# Nanobody substitutions against a dinitrogenase iron-molybdenum cofactor biosynthesis domain-containing protein

The surface covered by this nanobody consisted mostly of loops, with a short stretch of helix. It mixed nonpolar and aromatic side chains with glycines and positively charged arginines, and belonged to a bacterial dinitrogenase iron-molybdenum cofactor biosynthesis domain-containing protein.

Target sequence: MAHVAIPVFRSRIAPVFDSCLRVLLIHIENDHEIKRTELRFDNLSSSERIAALQRAGVTTLICGGISEVLHTMLQSSGVCTITGIAGHVEEVLAAFLANRLDEPQFYMPGRRASRERPLPDPRGSLK

Starting nanobody sequence: DVQLVESGGGLVQPGGSLRLSCAYSGSISSIYFVDWYRQAPGKERELVAGIEFGSSGYADSTNYADSVKGRFTISRDSAKNTVYLQMNSLKPEDTAVYYCNAFLGSGGKYGEYWGQGTQVTVSS

All structures and effects on binding were computed, and none was tested experimentally. Numbering runs sequentially along each chain. Every substitution was made in the binding loops (CDRs) of the running best, initially the starting nanobody.

## Tyr110 to Arg

In simulations of the complex, the Tyr110 to Arg variant was predicted to bind less favorably than the running best. This CDR3 substitution brought positive charge to a binder facing an arginine-bearing surface, but neither design could be placed reliably on the target, so repulsion was only a possible cause.

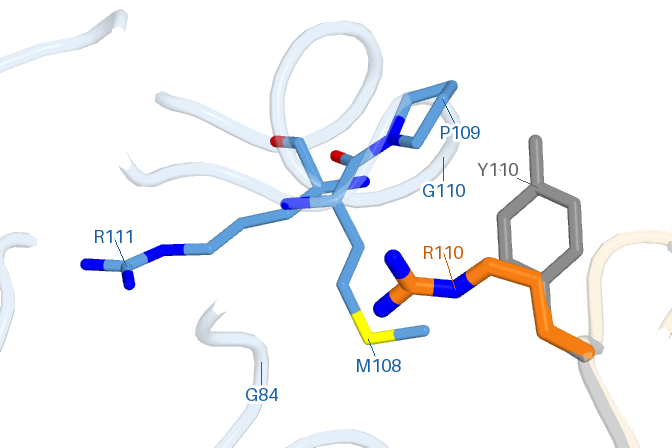
Tyr110 to Arg, with the old side chain gray, the new one orange, and target residues including Met108, Pro109 and Arg111 blue. These views use one predicted model apiece and draw its polar contacts as dashes; only those that persist from model to model count as bonds in the text.

## Tyr110 to Lys

For Tyr110 to Lys, the predicted outcome was a loss of affinity. The binding geometry remained uncertain, although two setbacks with positive side chains suggested that the aromatic ring suited this position better.

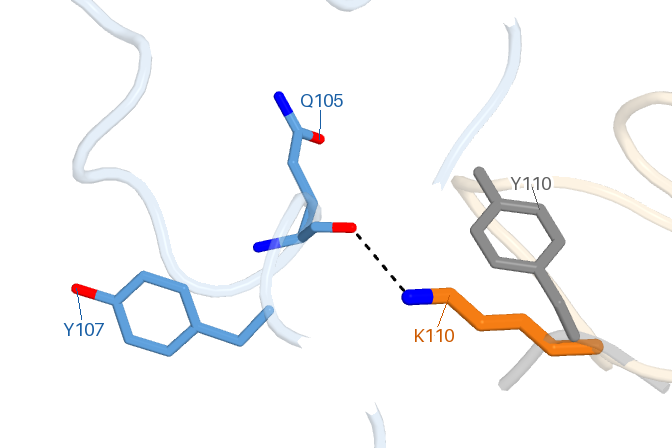
Tyr110 to Lys, with target Gln105 and Tyr107.

## Phe33 to Ile

Phe33 to Ile, in CDR1, was predicted to make the binder inferior to the running best. A branched side chain replaced a flat ring, but there was no dependable model of the contacts to explain the loss.

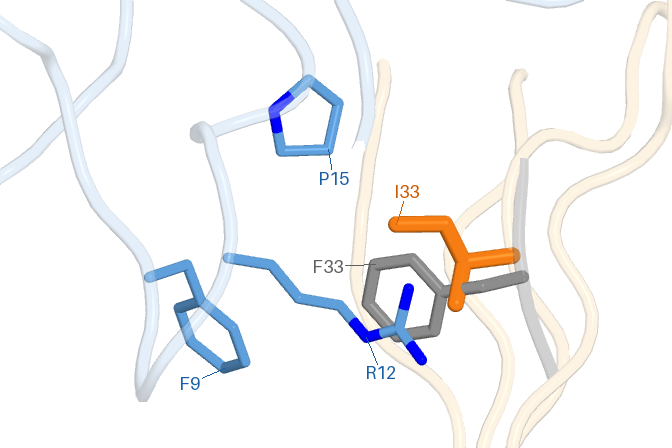
Phe33 to Ile, with target Phe9, Arg12 and Pro15.

## Glu112 to Tyr

What Glu112 to Tyr produced was weaker predicted binding. CDR3 lost a negative charge that might have complemented the target's arginines, though the binder's placement was still unresolved.

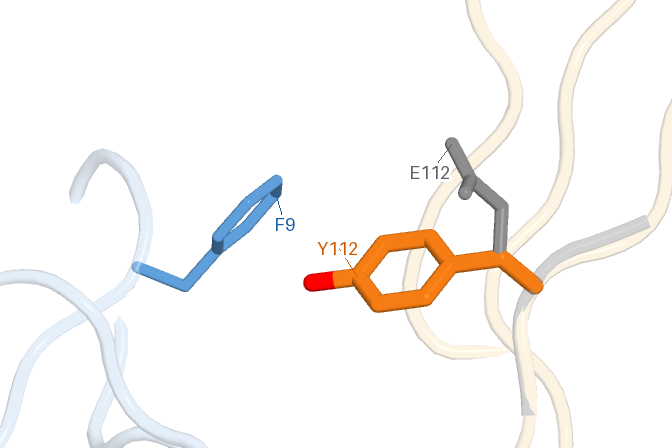
Glu112 to Tyr, with target Phe9.

## Glu52 to Trp

In the modeled complex, the Glu52 to Trp variant was expected to bind less favorably than the running best. Exchanging this CDR2 acid for a bulky ring left the docking uncertain, so no contact could account for the result.

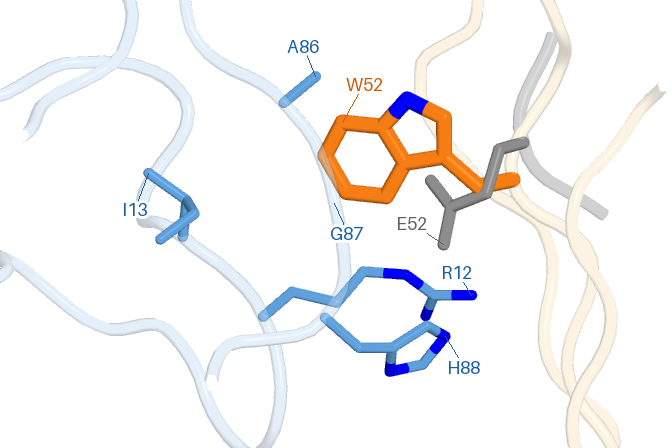
Glu52 to Trp, with target Arg12, Ala86, Gly87 and His88.

## Phe103 to Lys

The computed result of Phe103 to Lys, in CDR3, was lower affinity. Lost nonpolar surface or added positive charge could have been responsible, but neither structure was trustworthy enough to tell. The starting nanobody remained the running best.

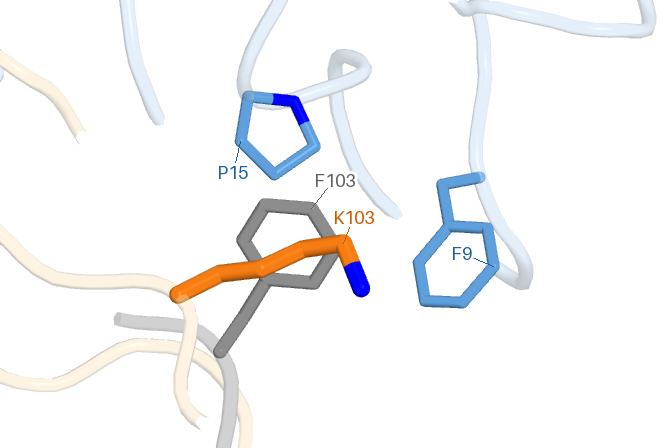
Phe103 to Lys, with target Phe9 and Pro15.

## Glu52 to Gln

Glu52 to Gln was predicted to make the binder far superior to the running best. The nanobody now settled into a well-defined position, with its Gln52 against target Ala86 and hydrogen-bonded to the backbone of target Gly87. Glutamine is about the size of glutamate, but is neutral and can donate hydrogen bonds, which probably made it easier to bury against this loop. The substitution was carried forward.

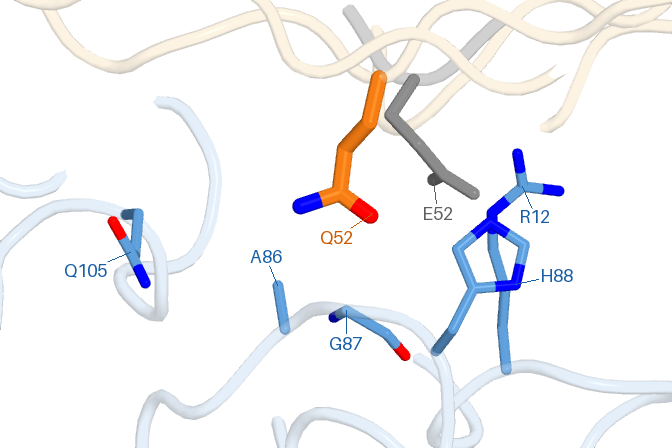
Glu52 to Gln, with target Arg12, Ala86 and Gly87.

## Tyr32 to Leu

Tyr32 to Leu produced weaker modeled binding. The CDR1 tyrosine had rested against target Arg12, Pro15, Ala86 and Pro109, and hydrogen-bonded to the target backbone at Ile13 and Gly87. With leucine, the complex was no longer reliably defined. Ring and hydroxyl had gone together, so this variant could not separate their contributions.

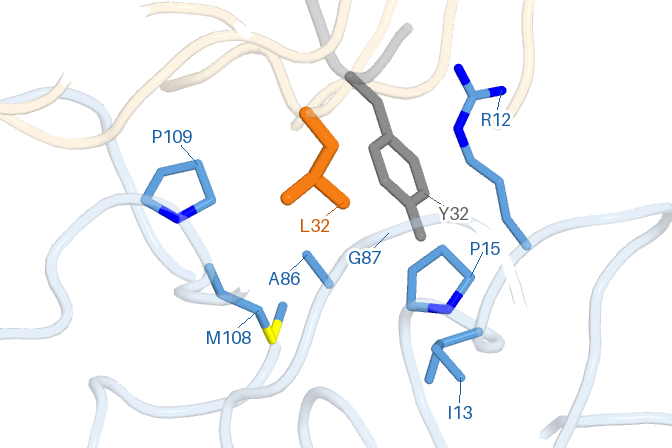
Tyr32 to Leu, with target Arg12, Ile13, Pro15, Ala86, Gly87 and Pro109.

## Tyr58 to Asn

In simulations, the Tyr58 to Asn variant was predicted to bind about as favorably as the running best. Both side chains lay against target Pro104, suggesting that this CDR2 contact did not require a ring. The binder kept Tyr58.

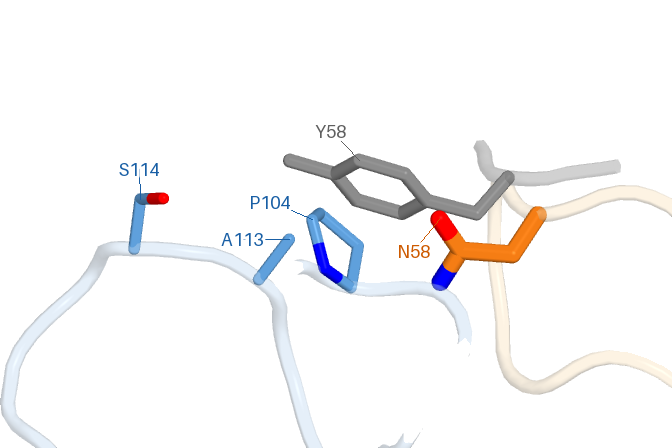
Tyr58 to Asn, with target Pro104, Ala113 and Ser114.

## Phe33 to Tyr

For Phe33 to Tyr, the prediction was a large loss of affinity. Phenylalanine had packed against target Phe9 and Arg12, whereas the tyrosine variant had no convincing placement. The added hydroxyl may have lacked room or a hydrogen-bonding partner.

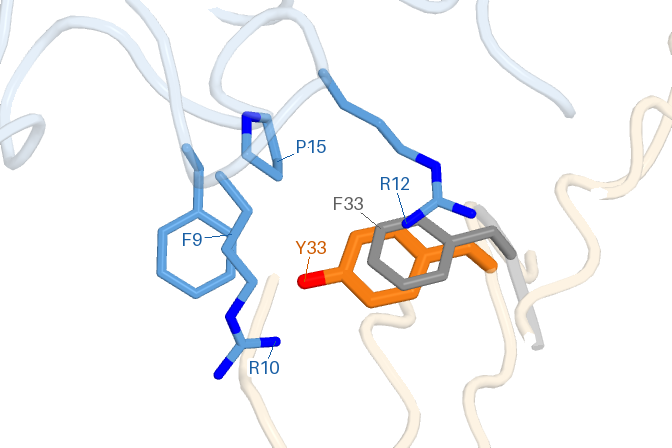
Phe33 to Tyr, with target Phe9, Arg10, Arg12 and Pro15.

## Ser55 to Trp

Ser55 to Trp left the binder inferior to the running best in predicted binding. The CDR2 serine had only grazed target Tyr107, Met108 and Arg111, while tryptophan packed against target Tyr107 and Ala113. Elsewhere, binder Asn63 gained a hydrogen bond to target Arg12, but binder Gln52 lost its bond to target Gly87. The large ring may have shifted the interface at a cost that its new contacts did not repay.

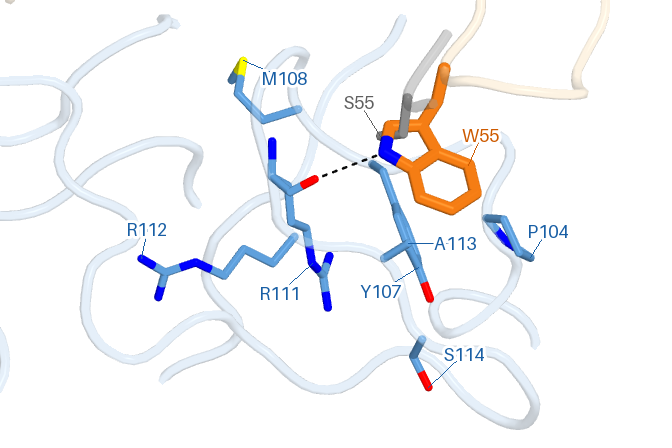
Ser55 to Trp, with target Tyr107, Met108, Arg111 and Ala113.

## Gln52 to His

What Gln52 to His produced was much weaker computed binding. Glutamine's contacts with target Ala86 and Gly87 gave way to an uncertain arrangement. Together with the glutamate and tryptophan results, this suggested that removing the charge was not enough: the site seemed to favor a slim, flexible amide.

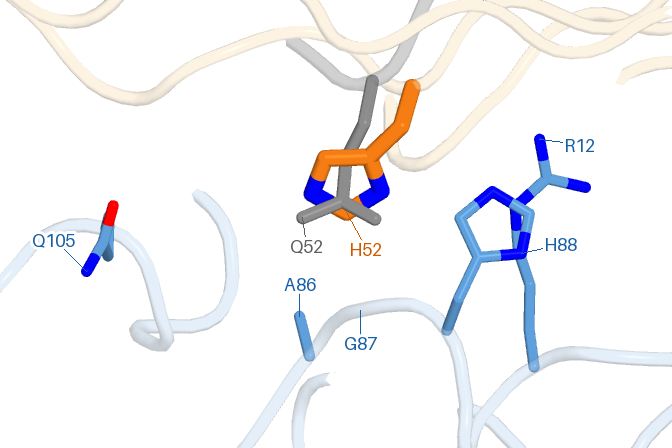
Gln52 to His, with target Arg12, Ala86 and Gly87.

## Tyr32 to Phe

In the simulated complex, the Tyr32 to Phe variant was predicted to bind more favorably than the running best. The ring stayed against target Pro15 and Pro109 and gained target Met108, while giving up its backbone hydrogen bonds and its packing with target Arg12 and Ala86. Binder Gln52 switched its hydrogen bond from target Gly87 to Arg12, and binder Tyr110 lost its packing with target Pro15.

Read beside the leucine variant, this pointed to the ring as the useful part of tyrosine. Aromatic faces stack well on prolines, whereas a buried hydroxyl may not recover the cost of leaving water. Phe32 joined Gln52 in the running best.

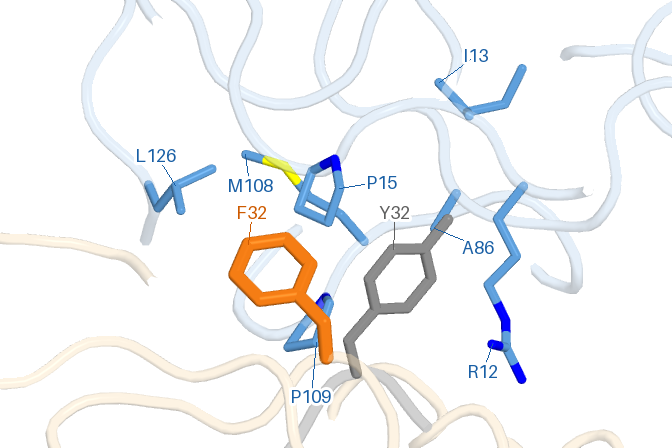
Tyr32 to Phe, with target Arg12, Pro15, Met108 and Pro109.

## Ser30 to Ile

The predicted outcome of Ser30 to Ile was a large gain of affinity. This CDR1 serine had scarcely reached target Pro109, and isoleucine packed against it. Covering more of the nonpolar proline ring plausibly outweighed the loss of a contact between binder Tyr58 and target Ala113. Ile30 was carried forward.

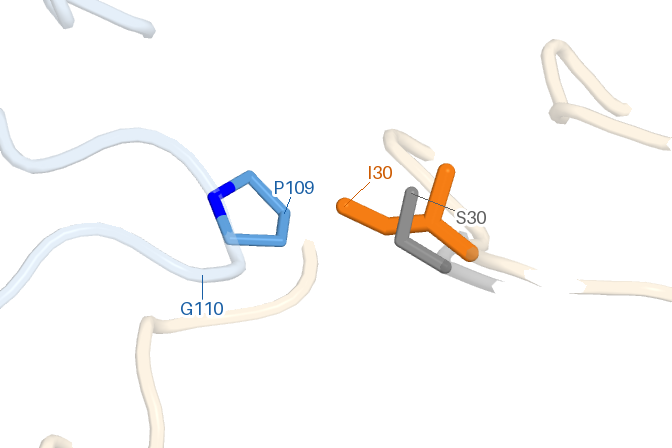
Ser30 to Ile, with target Pro109 and Gly110.

## Asp35 to Thr

Asp35 to Thr was predicted to make the binder far inferior to the running best. The CDR1 aspartate had formed a salt bridge with target Arg12, which neutral threonine could not replace. The variant no longer docked reliably, suggesting that this charge pair anchored the interface.

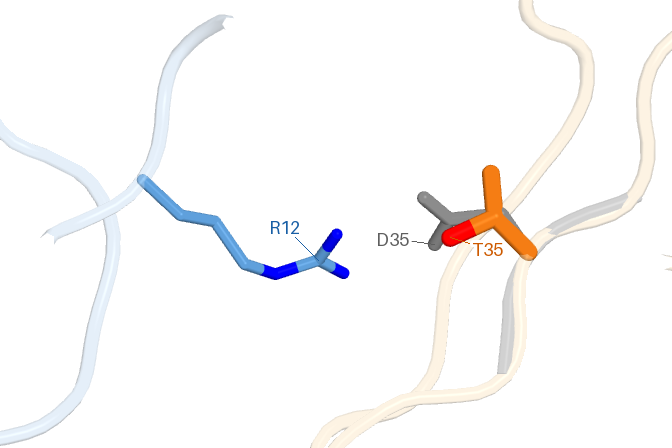
Asp35 to Thr, with target Arg12.

## Ile30 to Glu

Ile30 to Glu produced weaker modeled binding. Both side chains lay against target Pro109, so the contacts alone did not explain the difference. A carboxylate was probably a poorer partner for proline than a hydrocarbon, and the binder kept Ile30.

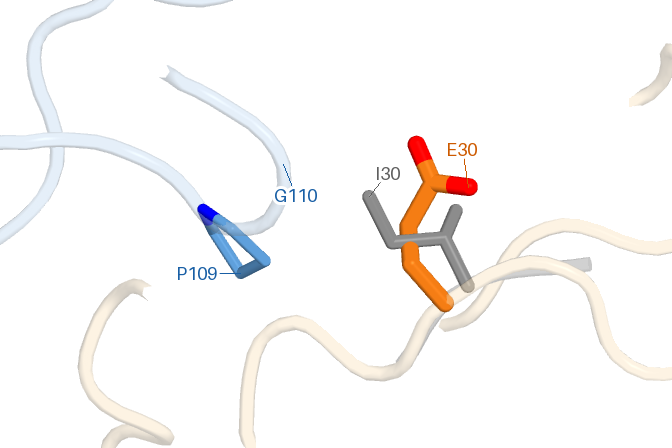
Ile30 to Glu, with target Pro109 and Gly110.

## Ser30 to Ile, Tyr32 to Phe and Glu52 to Gln together

The best design overall carried these three substitutions. It had a confidently modeled interface and was predicted to bind far better than the starting nanobody.

Final sequence: DVQLVESGGGLVQPGGSLRLSCAYSGSISIIFFVDWYRQAPGKERELVAGIQFGSSGYADSTNYADSVKGRFTISRDSAKNTVYLQMNSLKPEDTAVYYCNAFLGSGGKYGEYWGQGTQVTVSS

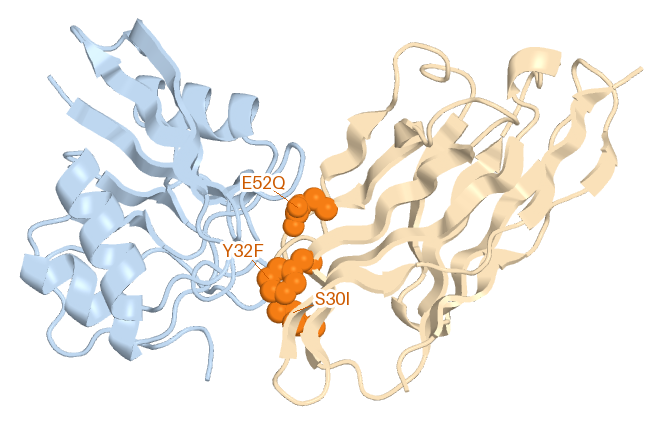
The final complex, with the target pale blue, the binder pale orange and the substituted side chains as orange spheres.

## What the predictions favored

The predictions favored nonpolar CDR1 side chains: Ile30 against target Pro109, Phe32 against target Pro15 and Pro109, and Phe33 against target Phe9 and Arg12. In CDR3, Phe103 covered target Phe9 and Pro15, while Tyr110 met target Val16 and Leu126.

They also favored acids and amides around the target's arginines. Target Arg12 formed a salt bridge with binder Asp35 and a hydrogen bond with binder Gln52, and target Arg10 paired in the same way with binder Glu112 and Asn101. The binder's small Ser55 hydrogen-bonded to the backbone of target Arg111, and its framework Asn63 to target His88. Binder position 58, beside target Pro104, accepted either tyrosine or asparagine.

The changes to avoid in the binder were loss of the acid at 35, rings at 52, tryptophan at 55, ring hydroxyls at 32 or 33, leucine at 32, and polar or acidic side chains at 30. On the weaker evidence of uncertain structures, the predictions also disfavored isoleucine at 33, positive charge at 103 or 110, and tyrosine in place of the acid at 112.